# Nanobody mutants against a DUF6950 domain-containing protein

A loop histidine, set between a glycine and a proline, is the landmark of this site on a DUF6950 domain-containing protein from Sphingomonadaceae. The site also takes in part of a helix and some strand residues. The binder is a 117-residue nanobody (VHH).

Target sequence: MDLAARRDATRRTVERFAGHPFVWGRYDCGKMVIAHLRLMGRRPVLGPGGSWKTMAGAHRFARRHGGSGSACLDGWMPGSRIIPAQAIIGDIVEMPGEEPFGAFGVCVGNGRVLAYHEDAEGAAIIQPAQYLGAWRV

Starting binder sequence: QLQLVESGGGLVQAGGSLRLSCTASGSAFRMGWFRQGPGKEREFVASILVSFKVTYYVDSVKGRFTISRDNAKNTLYLQMNSLKSEDTAVYYCAAYTYYFLEVYRHWGKGTRVTVSS

Co-folded model of the target and the binder:
Amino acid sequence: MDLAARRDATRRTVERFAGHPFVWGRYDCGKMVIAHLRLMGRRPVLGPGGSWKTMAGAHRFARRHGGSGSACLDGWMPGSRIIPAQAIIGDIVEMPGEEPFGAFGVCVGNGRVLAYHEDAEGAAIIQPAQYLGAWRV
Amino acid sequence: QLQLVESGGGLVQAGGSLRLSCTASGSAFRMGWFRQGPGKEREFVASILVSFKVTYYVDSVKGRFTISRDNAKNTLYLQMNSLKSEDTAVYYCAAYTYYFLEVYRHWGKGTRVTVSS
Repeated sequence: MDLAARRDATRRTVERFAGHPFVWGRYDCGKMVIAHLRLMGRRPVLGPGGSWKTMAGAHRFARRHGGSGSACLDGWMPGSRIIPAQAIIGDIVEMPGEEPFGAFGVCVGNGRVLAYHEDAEGAAIIQPAQYLGAWRV
Repeated sequence: QLQLVESGGGLVQAGGSLRLSCTASGSAFRMGWFRQGPGKEREFVASILVSFKVTYYVDSVKGRFTISRDNAKNTLYLQMNSLKSEDTAVYYCAAYTYYFLEVYRHWGKGTRVTVSS
């Protein structure tokens, strides 16, 4: 996928999620990542139980996929791990965060990341202080 | 700079209807309505994704309020039916733009809705 296509997919992810109130099952961290991966041309496999509609469902989903958001990403994109400093627009990064998925965001360029943040009303563009991992999408 | 001008507020009896309008001076990828009741914090009411016409409503207004948009007039509407006294508030139009790696939220000045019993 060329840079222009990555910018377009990432713009669509921002427009869908930024500033929308948090809703488990529709507007949450995991659904943002799944939607973005699909816009980038990936096909995340959800398995026979499907996805989730509630916080409890999200916990069950995570347990089925290796117990964490990073395990989900490793399963969906084998061999895609990169050093966080190498992340470009459209890549996924991991930050310190809370269960069931942890904290994940979509790189929008220039060190900025679309992510859910405790003090924001829904997903917001932030500059993370710490990264725990990254995936080339 | 994106300008938002609301209109259509007023005094209405409970059970009545009102339609709010918001005209935007430019493009936005999402528009919506918020409201602030007496002594309360501003709260979300409804939103629409402009290109896809995807809508979302707070539970307390579902089935009573309808958000829509006239693209030719660059105008957002909120049709409010079956109004209740708890709907009394200043209603604010909001619009979201994406420019140079940032999302900006723009506000109108608000239009007052008073629902009397």

All structures and outcomes here come from computation, and none from experiment. Residues are numbered sequentially along each chain, without an antibody numbering scheme. Each mutant is made from the best design so far, called the incumbent, and compared with it.

1. Q: True or false: the tyrosine 56 to histidine mutant is predicted to bind less tightly than the incumbent, here the starting design.

A: True, and tyrosine stays. The binder's Tyr56 rests against the target's His20 and Val23. Histidine's smaller, more polar ring may cover this patch less well, but the mutant cannot be placed reliably on the target, so its contacts are unknown.

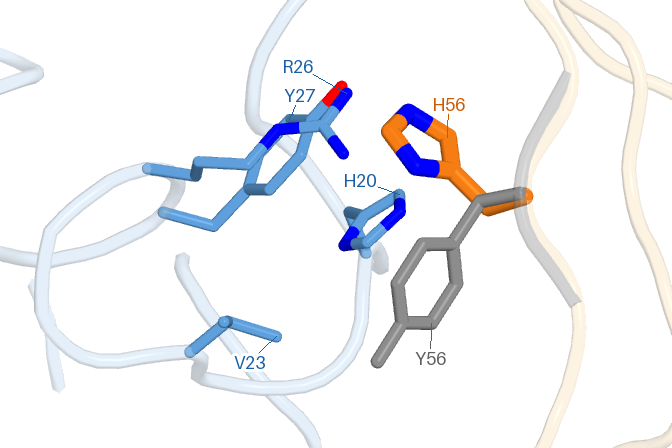
Tyrosine 56 (gray) to histidine (orange), overlaid on the earlier design's pose, with target His20, Val23, Arg26 and Tyr27 in blue. Throughout, dashed lines are the polar contacts of just the one model drawn; the text counts only contacts that most of the models share.

2. Q: Rank glutamate 102 to serine against the incumbent: which is expected to bind more strongly?

A: The incumbent. Its Glu102 lies against the target's Arg112 and forms a salt bridge with it. Serine is much shorter and may lack the reach this position needs. With no dependable model of the mutant complex, the drop cannot be pinned on the lost charge.

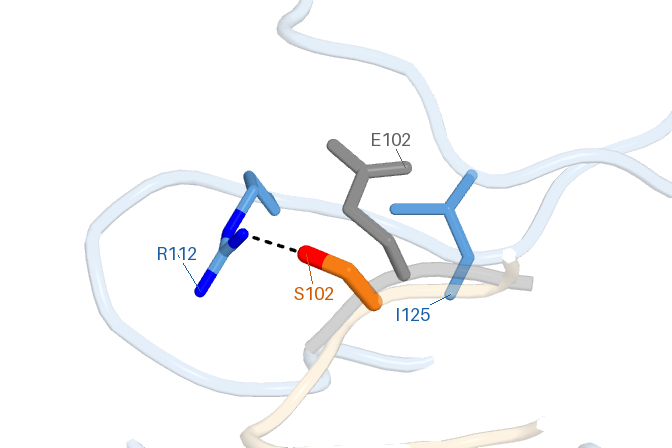
Glutamate 102 to serine, with target Arg112 and Ile125.

3. Q: Does leucine 101 to isoleucine undermine the incumbent's predicted binding?

A: No, it keeps pace, and leucine is retained. The binder's Leu101 touches target Gly109, Asn110 and Arg112, with a backbone hydrogen bond to the arginine. Isoleucine lacks that bond and trades Gly109 for Val108. A hydrophobic side chain of the same size seems to serve about equally well.

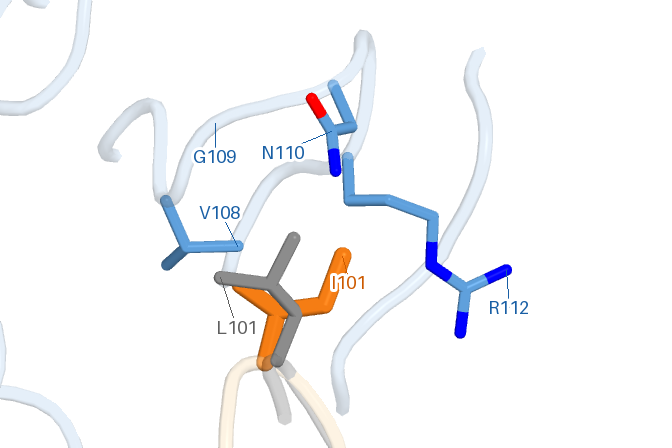
Leucine 101 to isoleucine, with target Val108, Gly109, Asn110 and Arg112.

4. Q: Imagine a binder that differs from the incumbent only by phenylalanine 29 to valine. How does its computed affinity compare?

A: It is lower, so phenylalanine remains. The binder's Phe29 leans on Glu15 in the target's helix. A broad ring plausibly covers the glutamate's carbon chain better than a short valine can, although the mutant's placement is too uncertain to confirm this.

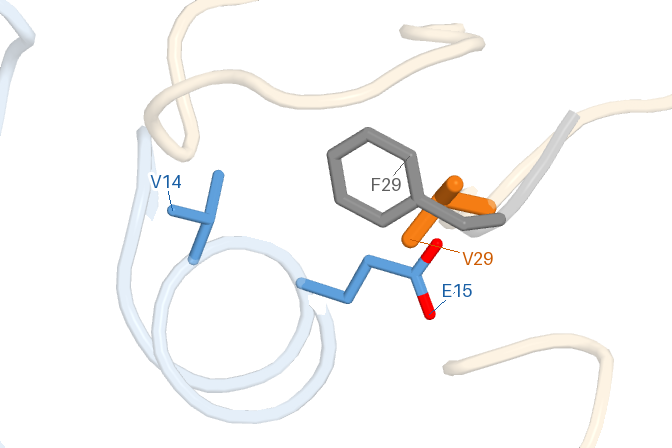
Phenylalanine 29 to valine, overlaid on the earlier design's pose, with target Val14 and Glu15.

5. Q: Compare the arginine 105 to tyrosine mutant with the incumbent: which is modelled to bind more tightly?

A: Neither; they look equivalent, and arginine stays. The binder's Arg105 forms a salt bridge with target Glu121, whereas tyrosine only grazes target Ala123 and Ala124. These contacts do not explain why giving up the bridge costs so little.

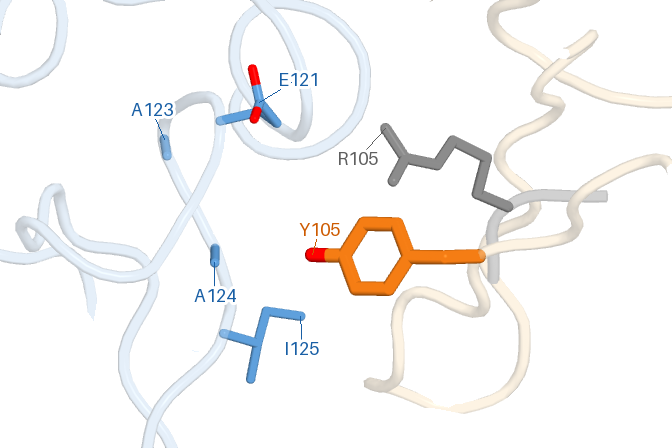
Arginine 105 to tyrosine, with target Glu121, Ala123, Ala124 and Ile125.

6. Q: True or false: the valine 54 to aspartate mutant is predicted to bind less tightly than the incumbent.

A: False; its predicted binding is far tighter, and it becomes the incumbent. The binder's Val54 hardly reaches target Tyr27. Aspartate hydrogen-bonds to that tyrosine and forms a salt bridge with target Arg26. The gain probably comes from replacing a nearly idle hydrophobic group with a carboxylate beside a positive charge.

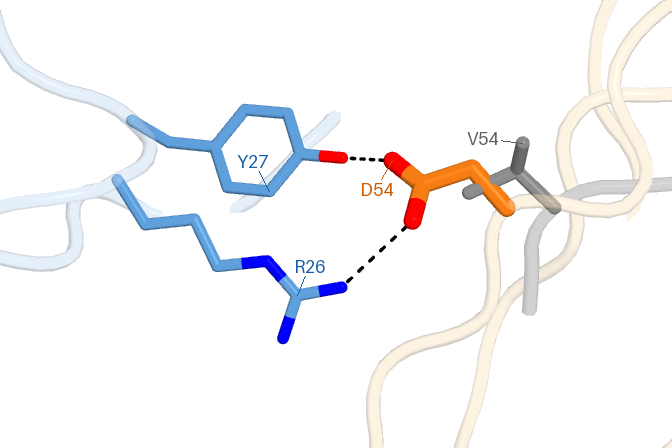
Valine 54 to aspartate, with target Arg26 and Tyr27.

7. Q: Rank phenylalanine 100 to asparagine against the incumbent: which is expected to bind more strongly?

A: The mutant appears stronger, so Asn100 is carried forward with Asp54. Neither side chain at position 100 holds a lasting contact with the target, so direct contacts do not explain the gain. Elsewhere, binder Phe44 now touches target His20, binder Ser47 hydrogen-bonds to it, and binder Tyr56 reaches target Arg26. Meanwhile the binder's Asp54, Leu101 and Val103 lose their respective links to target Tyr27, Gly109 and Ile125. The nanobody may be settling differently on the site.

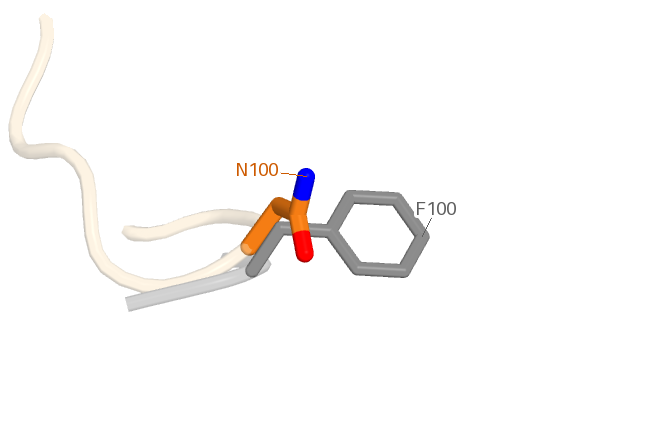
Phenylalanine 100 to asparagine, with no target residue near enough to draw.

8. Q: Does tyrosine 56 to phenylalanine undermine the incumbent's predicted binding?

A: Yes, and tyrosine is kept. The binder's Tyr56 spans target His20, Val23, Arg26 and Tyr27. Phenylalanine holds His20 and Val23 and adds Pro21, but leaves Arg26 and Tyr27. Binder Phe44 and Ser47 also lose target His20, and binder Arg30 loses its hydrogen bond to the target's Glu15 backbone, although binder Asp54 regains Tyr27. The hydroxyl seems to help position the ring along the loop.

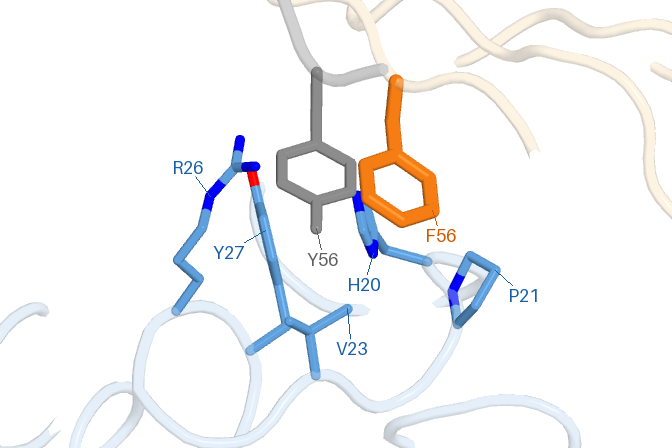
Tyrosine 56 to phenylalanine, with target His20, Pro21, Val23, Arg26 and Tyr27.

9. Q: Imagine the incumbent with just one change, aspartate 54 to tryptophan. How does its computed affinity compare?

A: It is far lower, so aspartate remains. Tryptophan lies against target Arg16 and gives up the salt bridge to target Arg26. Among other shifts, binder Phe44 and Ser47 part from target His20. Since valine and tryptophan both trail aspartate by a wide margin, this position appears to reward negative charge over hydrophobic bulk.

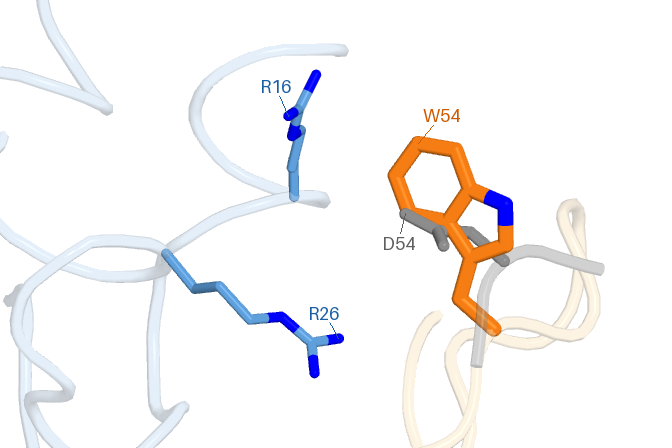
Aspartate 54 to tryptophan, with target Arg16 and Arg26.

10. Q: Compare the phenylalanine 52 to aspartate mutant with the incumbent: which is modelled to bind more tightly?

A: The mutant, so Asp52 joins Asp54 and Asn100 in the incumbent. The binder's Phe52 merely brushes target Arg12, while aspartate forms a salt bridge with target Arg16. Binder Leu101 also recovers its contact with target Gly109. A small acid likely suits this arginine-rich helix better than a ring with little to rest on.

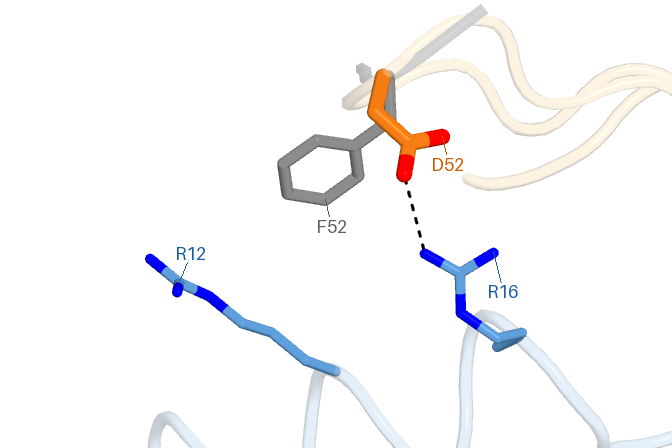
Phenylalanine 52 to aspartate, with target Arg12 and Arg16.

11. Q: True or false: the serine 47 to lysine mutant is predicted to bind less tightly than the incumbent.

A: True, by a large margin, and serine stays. The binder's Ser47 hydrogen-bonds to target His20. Lysine instead bonds to the target's Gly19 backbone and touches Pro21. Some contacts appear elsewhere, but binder Phe44, Leu49 and Asp54 lose their respective holds on target His20, Glu15 and Arg16. A long, positive side chain probably fits poorly where a short hydroxyl meets the histidine.

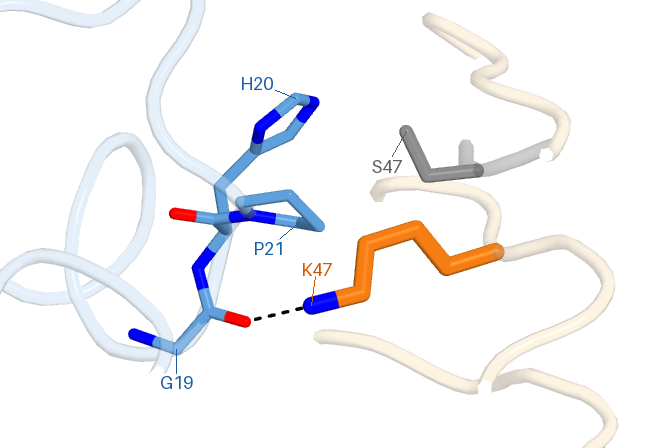
Serine 47 to lysine, with target Gly19, His20 and Pro21.

12. Q: Rank arginine 105 to tyrosine, made now in the current incumbent, against that design: which is expected to bind more strongly?

A: The incumbent, which keeps its arginine. Tyrosine exchanges the salt bridge with target Glu121 for contact with target Gly19. Binder Val103 gains target Ile125, but binder Phe44 and Leu49 lose target His20 and Glu15, respectively. The same mutation is about neutral in mutant 5, so its cost seems to depend on the rest of the interface.

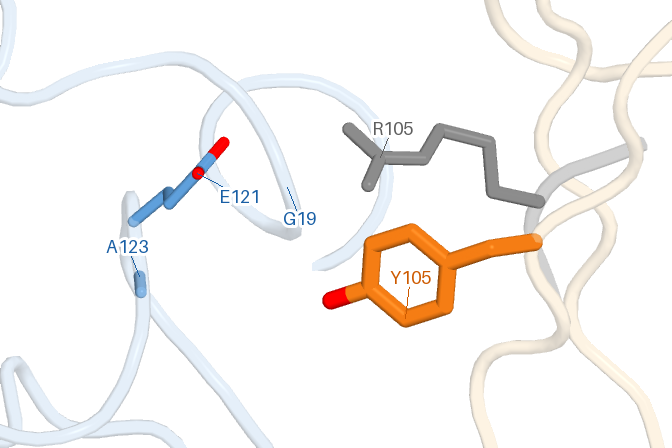
Arginine 105 to tyrosine, with target Gly19, Glu121 and Ala123.

13. Q: Does arginine 30 to histidine undermine the incumbent's predicted binding?

A: Yes, severely, and arginine is retained. The binder's Arg30 hydrogen-bonds to the target backbone at Glu15 and Ala18 while lying against His20. Histidine touches target Gly19 and His20 but makes neither bond, and surrounding contacts rearrange, costing binder Asp54 its bridge to target Arg16. Arginine's length and hydrogen-bond donors likely suit the backbone carbonyls where the helix ends.

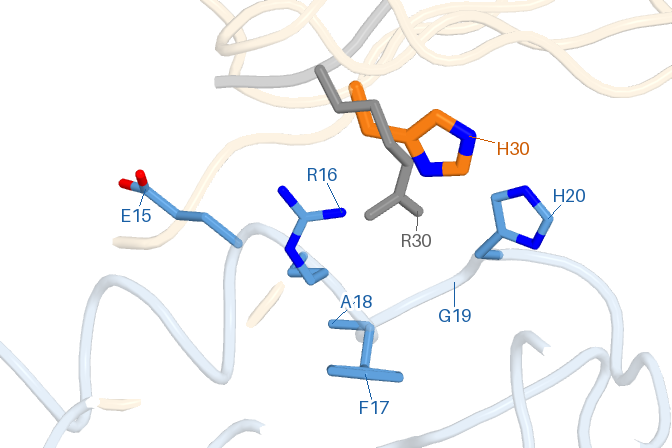
Arginine 30 to histidine, with the target stretch from Glu15 to His20.

14. Q: Imagine a binder that differs from the incumbent only by tyrosine 56 to aspartate. How does its computed affinity compare?

A: It is lower, and tyrosine stays. Aspartate still touches target His20 and Tyr27 and adds a hydrogen bond to His20 and a salt bridge to Arg26, but it loses Val23. Binder Asp54 also loses its own bridge to Arg26, among other contacts that lapse. The new acid may simply take over an existing charge partner while sacrificing the ring's packing.

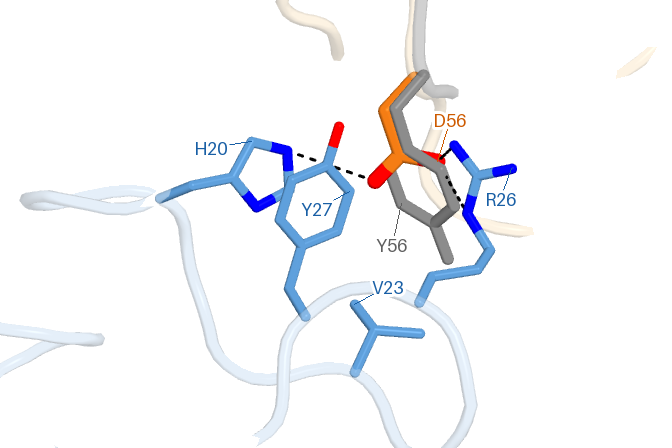
Tyrosine 56 to aspartate, with target His20, Val23, Arg26 and Tyr27.

15. Q: Compare the leucine 49 to glutamine mutant with the incumbent: which is modelled to bind more tightly?

A: Neither; they come out about level, and leucine remains. The binder's Leu49 sits against target Glu15 and Arg16, whereas glutamine hydrogen-bonds to the Glu15 backbone. Binder Asp54 gains target Tyr27 and binder Tyr56 gains Pro21, while binder Phe44 and Ser47 lose target His20 and binder Asp52 loses its bridge to Arg16. The gains and losses may roughly cancel.

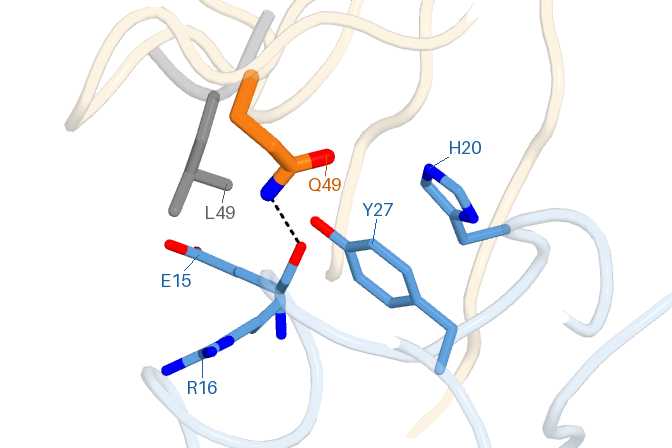
Leucine 49 to glutamine, with target Glu15, Arg16, His20 and Tyr27.

16. Q: True or false: the tyrosine 96 to asparagine mutant is predicted to bind less tightly than the incumbent.

A: True; predicted binding is far weaker, so tyrosine is kept. The binder's Tyr96 covers target Gly19, whose lack of a side chain lets a ring approach the backbone closely. Asparagine may be too small to do this, or to support the binder's own loop, but no trustworthy arrangement of the mutant complex emerges to settle the matter.

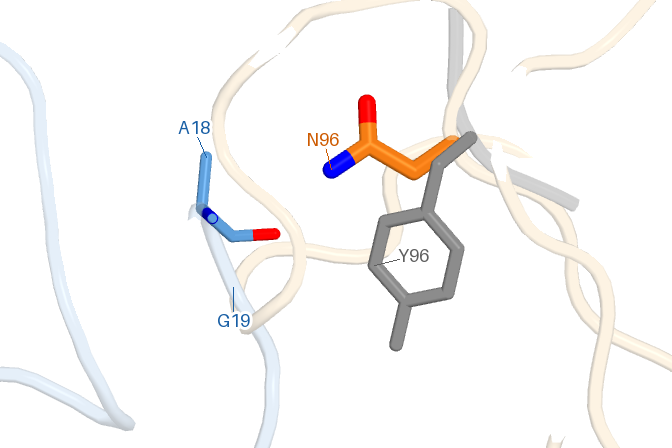
Tyrosine 96 to asparagine, overlaid on the earlier design's pose, with target Ala18 and Gly19.

17. Q: Rank glutamate 102 to arginine against the incumbent: which is expected to bind more strongly?

A: Neither; they look equivalent, and glutamate stays. The mutation replaces a salt bridge to target Arg112 with a positive charge close to that same arginine. The contacts do not explain why this is tolerated. Taken with the serine in mutant 2, it hints that length matters more here than the sign of the charge.

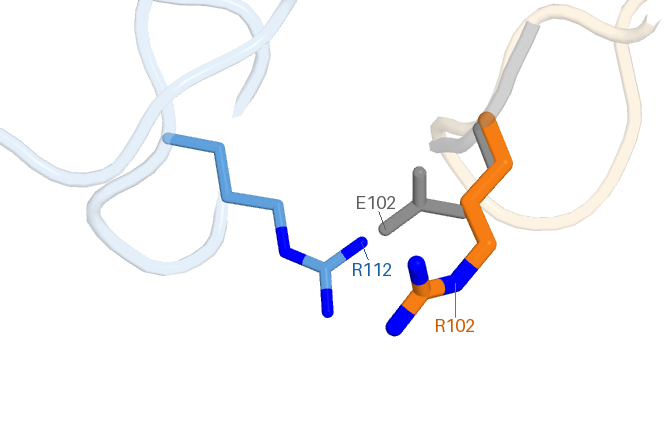
Glutamate 102 to arginine, with target Arg112.

The best design overall carries valine 54 to aspartate, phenylalanine 100 to asparagine and phenylalanine 52 to aspartate. It is predicted to bind far better than the starting design, and its interface is modelled with confidence.

Final binder sequence: QLQLVESGGGLVQAGGSLRLSCTASGSAFRMGWFRQGPGKEREFVASILVSDKDTYYVDSVKGRFTISRDNAKNTLYLQMNSLKSEDTAVYYCAAYTYYNLEVYRHWGKGTRVTVSS

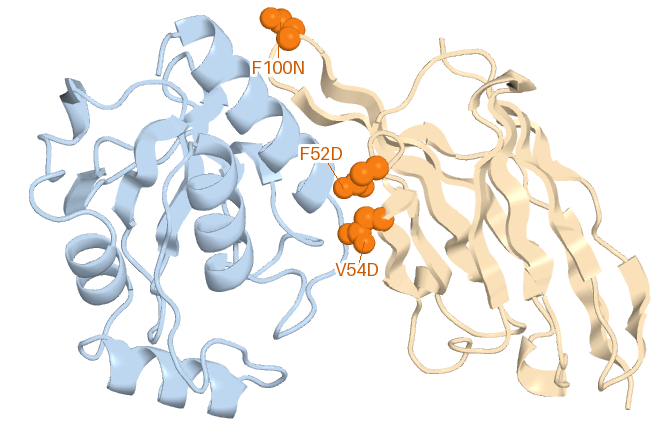
The whole final complex, with the target pale blue, the binder pale orange and the side chains that differ from the start as orange spheres.

Against this target, the predictions favor small acids at binder positions 52 and 54, facing target Arg16 and Arg26. Around the target's His20 loop, they favor arginine at binder position 30 to bond with the backbone, a small hydrogen-bonding serine at 47, and tyrosines at 56 and 96. Phenylalanine is preferred to valine at 29, and asparagine to phenylalanine at 100, where the effect appears indirect.

Other binder positions allow some latitude: 49 accepts leucine or glutamine, 101 leucine or isoleucine, and 102 a long side chain of either charge, though not serine. Arginine is the safer choice at 105. The changes most worth avoiding, with the largest predicted losses, are tryptophan at 54, lysine at 47, histidine at 30 and asparagine at 96.